Side-chain swaps in an antibody Fv against ubiquitin-related modifier 1 homolog 1

Target, from Brassicaceae (possibly one domain of the protein): MQLTLEFGGGLELLCDSEKIHKVNVDLPNGADSDDFTMKHLLSWVRTNLIKERPEMFMKGDTVRPGVLVLVNDCDWELSGQLDTVIEDKDVVVFISTLHGG

Starting Fv: VH: QVQLVQSGAEVKKPGASVKVSCKGSGYNIAEYFTHWVRQAPGQRLEWIGEILHKYGIIYYNQKFKGRVTLTVDISASTAYMELSSLRSEDTAVYYCARGDVDYYLLGQLAVWGQGTLVTVSS VL: DVVMTQSPLSLPVTPGEPASISCRSSQSLDDEDGPTNLNWYLQKPGQSPQLLIYGVSNRFSGVPDRFSGSGSGTDFTLKISRVEAEDVGVYYCMQAQSGTITFGQGTKVEIK

The predicted pose of the binder on its target:
Amino acid sequence: MQLTLEFGGGLELLCDSEKIHKVNVDLPNGADSDDFTMKHLLSWVRTNLIKERPEMFMKGDTVRPGVLVLVNDCDWELSGQLDTVIEDKDVVVFISTLHGG
Amino acid sequence: QVQLVQSGAEVKKPGASVKVSCKGSGYNIAEYFTHWVRQAPGQRLEWIGEILHKYGIIYYNQKFKGRVTLTVDISASTAYMELSSLRSEDTAVYYCARGDVDYYLLGQLAVWGQGTLVTVSS
Amino acid sequence: DVVMTQSPLSLPVTPGEPASISCRSSQSLDDEDGPTNLNWYLQKPGQSPQLLIYGVSNRFSGVPDRFSGSGSGTDFTLKISRVEAEDVGVYYCMQAQSGTITFGQGTKVEIK
């Protein structure tokens, strides 16, 4: 699965100061593309891209309050938050803000 | 080098509007929050709001909601704050600021413009 | 909004002596999920504010190590271990934890 992951509001500092990451995410064994959700993507990001201070990005299995999440320019709250299905070539944006998500 | 340069001082009458400009250089102004903060004579700093142009994100301090408009002109690398229905209490130095690309990601205001004095008097 | 209260509001100091500034918030700034967004700024006479401390205790780039920050909950402190003449100005605490930014009243530090 090929994705574009973008980090803004200073979150890029957690992942080598690179704002845009074009990545290839291998689906877990026994999962198909319809089962890959934002929850799975966040776990992958934490493991593969976050180099330091993961608490600045995540609380438990989700983003910390104040991180805005967009999937193809749409706020993830409109598509089911952690249950949002992630598809090939999706553009996912994480933005640190002063206002809770 | 990241710099913010603001427009010059303004004198306004009550009821008028003012538009303060903040030209950013050394970075892409659309990709960072620009904050606006004011300081009335002898008083504390007061946050007005913030804009992140790339994603259309704008937040206003509720005290100013309805009277303030934040915009960015990408081609001019300039952020604007317009304040309408001016009162004498709006006499202040108005600052723009950008958060540094600092480690802790906390809306820190690391780079400031030089300030713009707006005087509202009859 | 979170109200930030500083003390003292005026702090005359002798060069070479320590200084301490208190900042209290009207509600806890503790965050289970990450750091506390409590910052300190210095506004030198005739200048824009400059960032000194972010996240309670982290010195911003280029800030001398005589400046240190501490605290948690509702109580925060900025310390200057040995005040220098260039340290005069107004010090502000700032919180960014509550979804808005609010500043303390400022503490004017001056040489006596």

The site includes a hydrophobic strand surface (Leu68, Val93, Ile95), the tail from Thr97 to His99, and the Gly9–Gly10 loop with nearby helical Leu13 and Met56. Its charged residues include Lys19, Glu52, Arg53, Lys59 and Arg64. Target residues carry no prefix, while H: and L: mark the binder's heavy and light chains, each numbered sequentially. All structures and outcomes here are predictions from a model, unverified by measurement.

1. H:p.Lys54His in CDR-H2 is paired with L:p.Ile101Leu in CDR-L3. The starting Fv has no reliable pose, so the old contacts are unknown. Scored against it, the variant has worse predicted binding. It cannot be placed reliably either, leaving the result unexplained, and the start is retained.

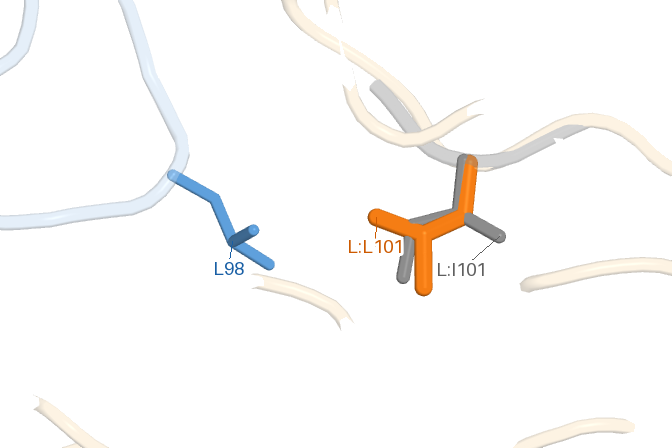
L:p.Ile101Leu near target Leu98, with the old binder laid onto the new pose, the old side chain gray, the new one orange and the target blue. Each close-up shows one of several predicted models, with close polar atoms joined by dashes; some don't hold up in repeat predictions, and the text doesn't count them.

2. H:p.Lys54His now comes with L:p.Ala96Leu in CDR-L3, again with no known contacts beforehand. If these swaps are introduced, the computed verdict for binding is impairment. The pose remains uncertain and offers no reason. The start stays.

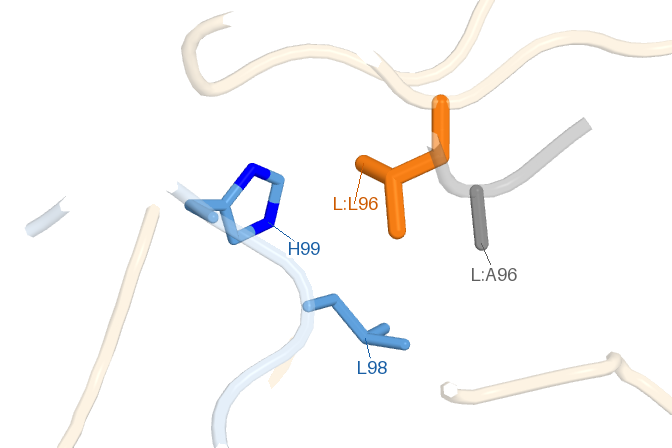
L:p.Ala96Leu with target Leu98 and His99.

3. H:p.Tyr104Asn and H:p.Leu105Met alter CDR-H3 neighbours whose contacts are undefined. Given these swaps, the model expects improved binding, and both carry forward. A credible pose emerges: H:Met105 rests against Gly10, Leu14 and Met56, while H:Asn104 grazes Gly9 and Gly10. Removing the bulky ring may let CDR-H3 approach the glycine loop, though neither swap is tested alone.

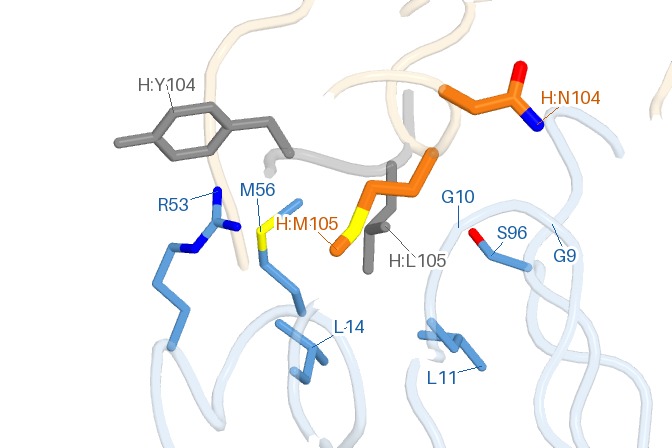
H:p.Tyr104Asn and H:p.Leu105Met with target Gly9, Gly10, Leu14 and Met56.

4. H:p.Glu50Ile replaces a CDR-H2 acid that brushes Leu98, and H:p.Met105His replaces the side chain lying on Gly10, Leu14 and Met56. Binding-wise, the variant is predicted to be severely impaired and is dropped. No dependable pose remains. Polar histidine may suit the nonpolar patch poorly, or the acid may matter more than its light contact suggests.

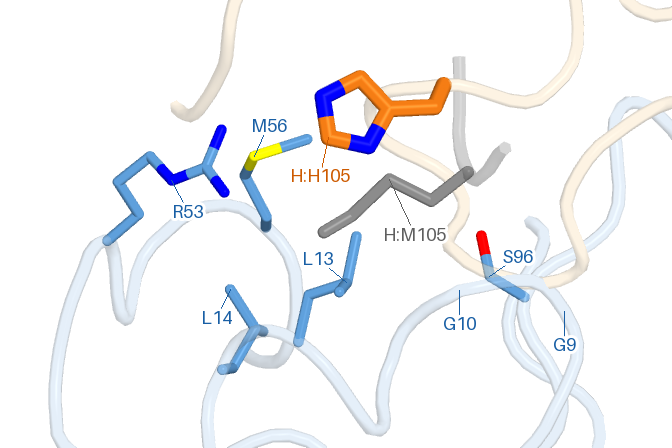
H:p.Met105His laid onto the earlier design's pose, with target Gly10, Leu14 and Met56.

5. L:p.Asp33Gln neutralizes a CDR-L1 residue salt-bridged to Lys59, and L:p.Gly99Ile enlarges a CDR-L3 residue skimming Leu98 and His99. Judged against the best design so far, the pair confers greatly diminished predicted binding and is discarded. The model can no longer place the Fv with confidence. Lost charge pairing and crowding at the tail are both plausible causes.

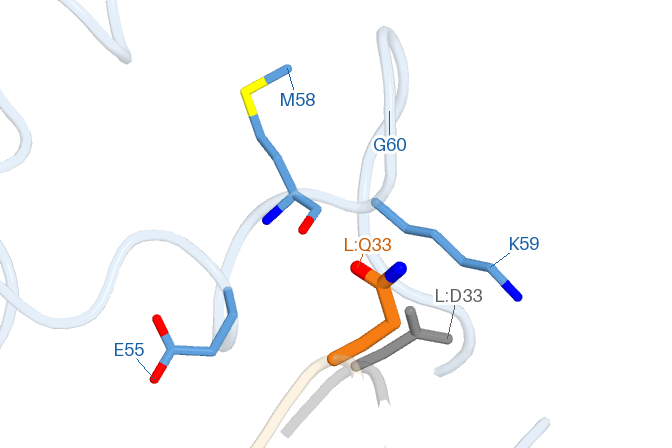
L:p.Asp33Gln laid onto the earlier design's pose, with target Glu55 and Lys59.

6. H:p.Met105Leu restores leucine where methionine meets Gly10, Leu14 and Met56, and L:p.Gly34Ile adds a side chain where CDR-L1 just reaches Glu55. If these swaps are made, binding is expected to be better, and both are kept. H:Leu105 holds the same patch, adds Leu11 and makes a backbone hydrogen bond to Ser96. L:Ile34 lies against Met56 and Arg64. Either swap could help by burying more nonpolar surface.

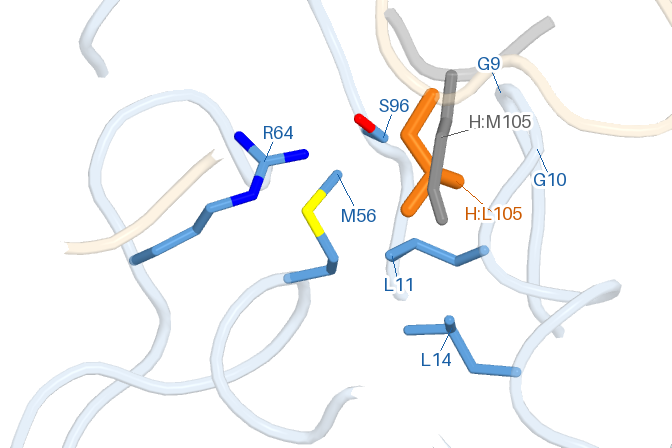
H:p.Met105Leu with target Gly10, Leu11, Leu14, Met56 and Ser96.

7. H:p.Leu105Arg replaces that leucine on the Gly10–Met56 patch, and L:p.Gly99Ser changes a glycine with a backbone hydrogen bond to His99. Scored against the best design so far, the variant has worse modelled binding and is set aside. The pose shifts. H:Arg105 touches Met56 but sits near Arg64, probably causing repulsion, while L:Ser99 only brushes His99 and Gly101. New contacts, including a salt bridge from H:Glu31 to Lys19, apparently cannot offset this and the packing lost at L:Ile34 and L:Pro35.

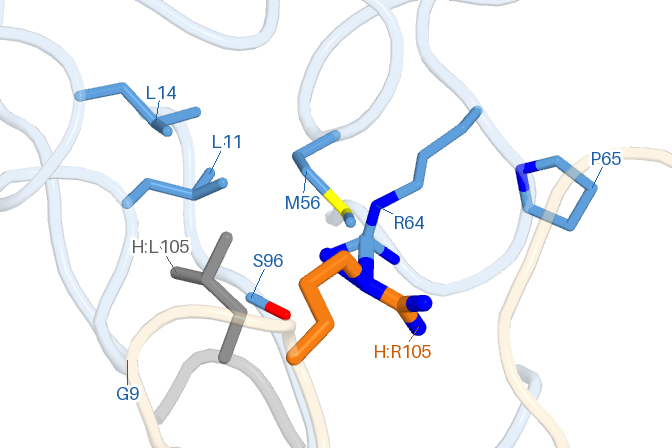
H:p.Leu105Arg with target Met56, Arg64 and Ser96.

8. H:p.Glu50Gln and H:p.Tyr59Leu change CDR-H2, where the acid lightly touches Leu98 and His99 and the tyrosine leans on His99. With these swaps, the computed verdict for binding is severe impairment, so neither is kept. The pose becomes unreliable. His99 may favor an acid and an aromatic ring nearby, and this variant removes both.

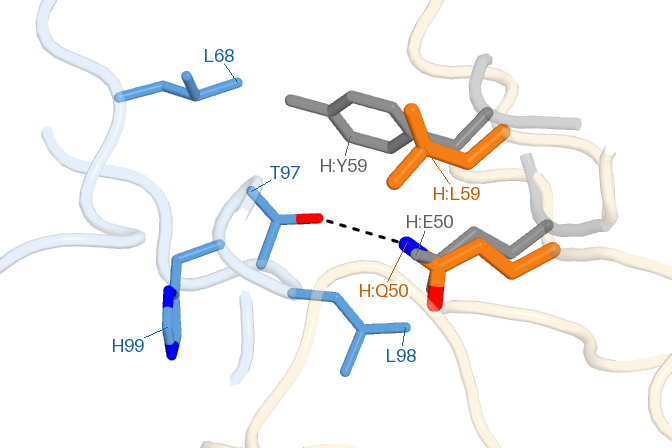
H:p.Glu50Gln and H:p.Tyr59Leu with target Thr97, Leu98 and His99.

9. H:p.Tyr59His and L:p.Gly99Glu replace residues that engage His99 by packing and by a backbone hydrogen bond, respectively. Given this pair, the model expects sharply diminished binding, and the variant is dropped. Without a trustworthy pose the cause is uncertain, but a smaller ring or a crowding glutamate could unsettle the tail.

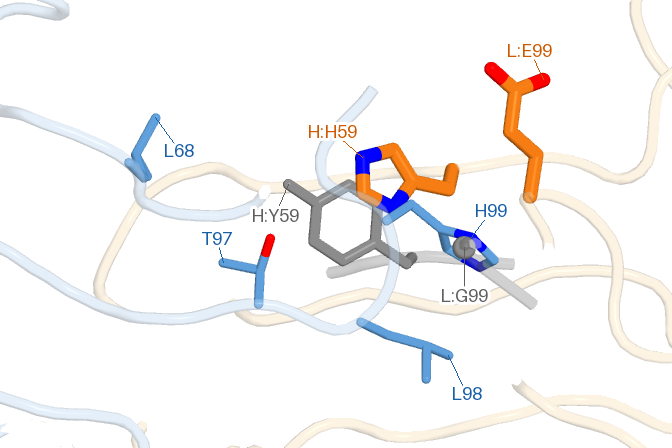
H:p.Tyr59His and L:p.Gly99Glu with target Thr97, Leu98 and His99.

10. H:p.Ile57Val trims a CDR-H2 residue resting on Leu68 and Ile95, and H:p.Gly107Leu enlarges a CDR-H3 residue grazing Leu98. Binding-wise, the variant is predicted to be improved, and both swaps carry forward. H:Val57 keeps only Leu68, and H:Leu107 still scarcely reaches Leu98. Elsewhere, H:Glu31 gains a salt bridge to Lys19 and H:Asn104 a hydrogen bond to Arg53, while H:Leu105 loses Leu14 and its bond to Ser96. The swapped residues' own contacts do not explain the gain, which may come from a small resettling of the interface.

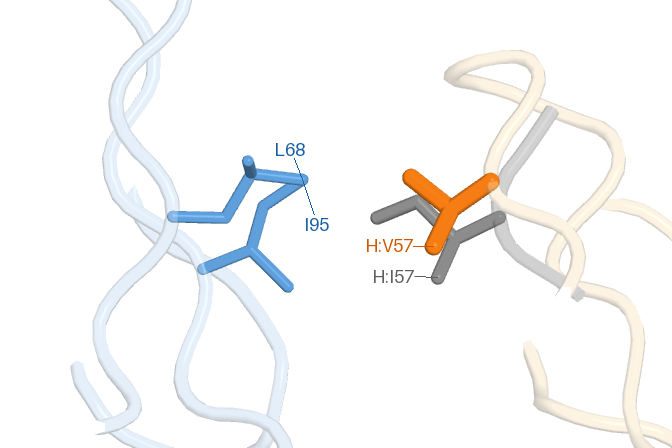
H:p.Ile57Val with target Leu68 and Ile95.

11. H:p.Leu105Gly removes the side chain covering Gly10 and Met56, and L:p.Pro35Gly removes a CDR-L1 ring that also meets Met56. Judged against the best design so far, the pair confers diminished predicted binding and is not retained. H:Gly105 only skims Met56 and Leu98, and L:Gly35 has no consistent contact. Lost packing and looser loops probably outweigh a new salt bridge from H:Lys54 to Glu6 and the return of L:Ile34 to Met56.

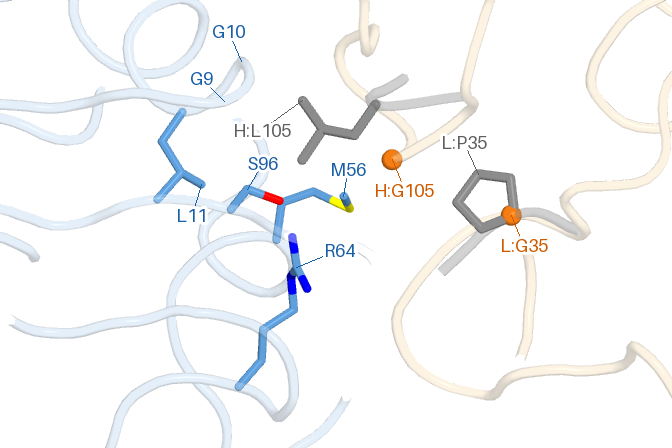
H:p.Leu105Gly and L:p.Pro35Gly with target Gly10, Met56 and Arg64.

12. H:p.Glu50Ile replaces the acid, now hydrogen-bonded to His99, and H:p.Val57Trp enlarges the residue on Leu68. If these swaps are made, binding is expected to be far poorer, and both are discarded. The Fv has no convincing placement. Isoleucine's side chain cannot supply the hydrogen bond, and tryptophan may be too large for the strand surface.

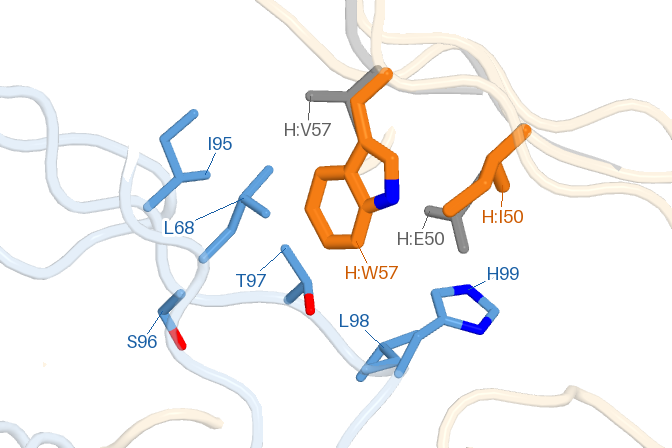
H:p.Glu50Ile and H:p.Val57Trp laid onto the earlier design's pose, with target Leu68, Ile95 and His99.

13. H:p.Asp102Glu lengthens a CDR-H3 acid brushing Leu13, and H:p.Leu105Ile reshapes the side chain on Gly10 and Met56. Scored against the best design so far, the variant has worse predicted binding and is dropped. H:Glu102 remains marginal, while H:Ile105 keeps Met56 but loses Gly10. Although H:Leu107 now settles against Leu98, isoleucine's branching near the backbone may fit the glycine loop less well.

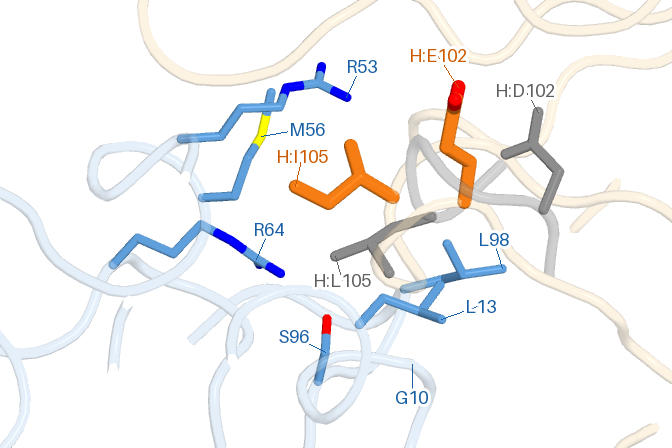
H:p.Asp102Glu and H:p.Leu105Ile with target Gly10, Leu13 and Met56.

14. H:p.Asp102Phe replaces the same acid beside Leu13, and L:p.Gly99Thr replaces the glycine whose backbone now bonds to Leu98 and His99. With these swaps, the computed verdict for binding is severe impairment, and neither stays. H:Phe102 finds no lasting partner. L:Thr99 bonds to and presses against His99 but loses the bond to Leu98. Also lost are the hydrogen bond from H:Tyr103 to Glu52 and the packing of H:Leu105 with Gly10 and L:Ile101 with Leu98. Threonine may displace the tail, though phenylalanine could contribute to the decline.

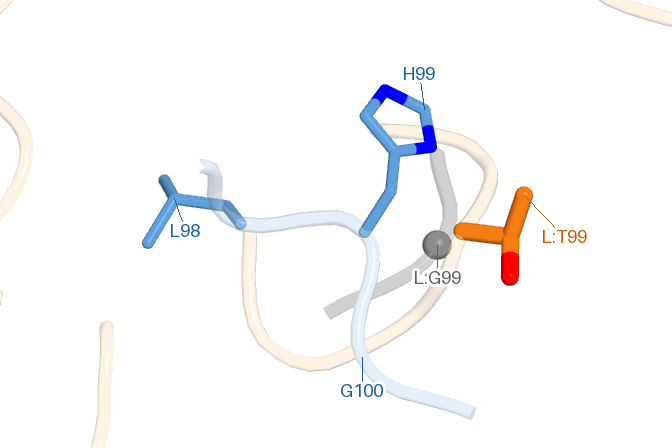
L:p.Gly99Thr with target Leu98, His99 and Gly100.

15. H:p.Asp102Asn neutralizes the acid near Leu13, and H:p.Leu105Asp puts a charge where leucine covers Gly10 and Met56. Given these swaps, the model expects greatly diminished binding, and both are rejected. H:Asn102 still grazes Leu13. H:Asp105 forms a salt bridge with Arg64 and a hydrogen bond to Ser96, but gives up the nonpolar patch. Packing appears at Gly9 and Pro65, while L:Ile34 loses Arg64 and L:Ile101 loses Leu98. The new polar bonds probably fail to repay the lost packing and the cost of stripping water from aspartate.

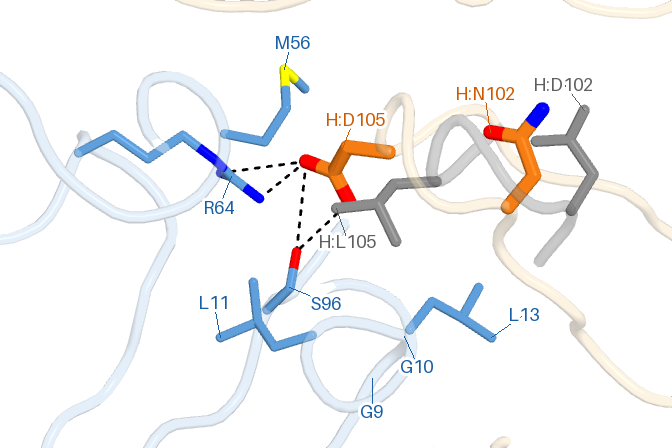
H:p.Asp102Asn and H:p.Leu105Asp with target Leu13, Met56, Arg64 and Ser96.

The best design overall is variant 10: VH: QVQLVQSGAEVKKPGASVKVSCKGSGYNIAEYFTHWVRQAPGQRLEWIGEILHKYGVIYYNQKFKGRVTLTVDISASTAYMELSSLRSEDTAVYYCARGDVDYNLLLQLAVWGQGTLVTVSS VL: DVVMTQSPLSLPVTPGEPASISCRSSQSLDDEDIPTNLNWYLQKPGQSPQLLIYGVSNRFSGVPDRFSGSGSGTDFTLKISRVEAEDVGVYYCMQAQSGTITFGQGTKVEIK

It differs from the start by H:p.Ile57Val, H:p.Tyr104Asn, H:p.Gly107Leu and L:p.Gly34Ile. Its predicted binding is far better, and its modelled interface is moderately confident.

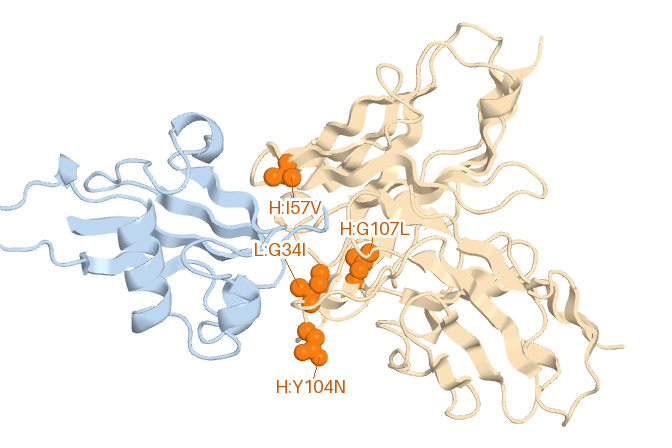
The whole final complex, with the target pale blue, the binder pale orange and side chains that differ from the start as orange spheres.

Because all swaps come in pairs, preferences at single positions are inferences. At the target's tail, the predictions favor L:Gly99 for close backbone hydrogen bonding, nonpolar L:Ile101 against Leu98, and acidic H:Glu50 with aromatic H:Tyr59 and H:Trp47 around His99. On the strands, they favor modest aliphatic side chains at H:Leu52 and H:Val57 beside the ring of H:Tyr55. Around Gly10, Met56 and Arg64, they favor nonpolar packing by H:Leu105, L:Pro35 and L:Ile34. Polar partners complete the interface: L:Asp33 for Lys59, H:Glu31 for Lys19, H:Tyr103 for Glu52 and H:Asn104 for Arg53. They disfavor variants that add a side chain at L:Gly99, remove the acid at H:Glu50 or L:Asp33, replace H:Tyr59, or put charge, histidine, glycine or isoleucine at the position of H:Leu105.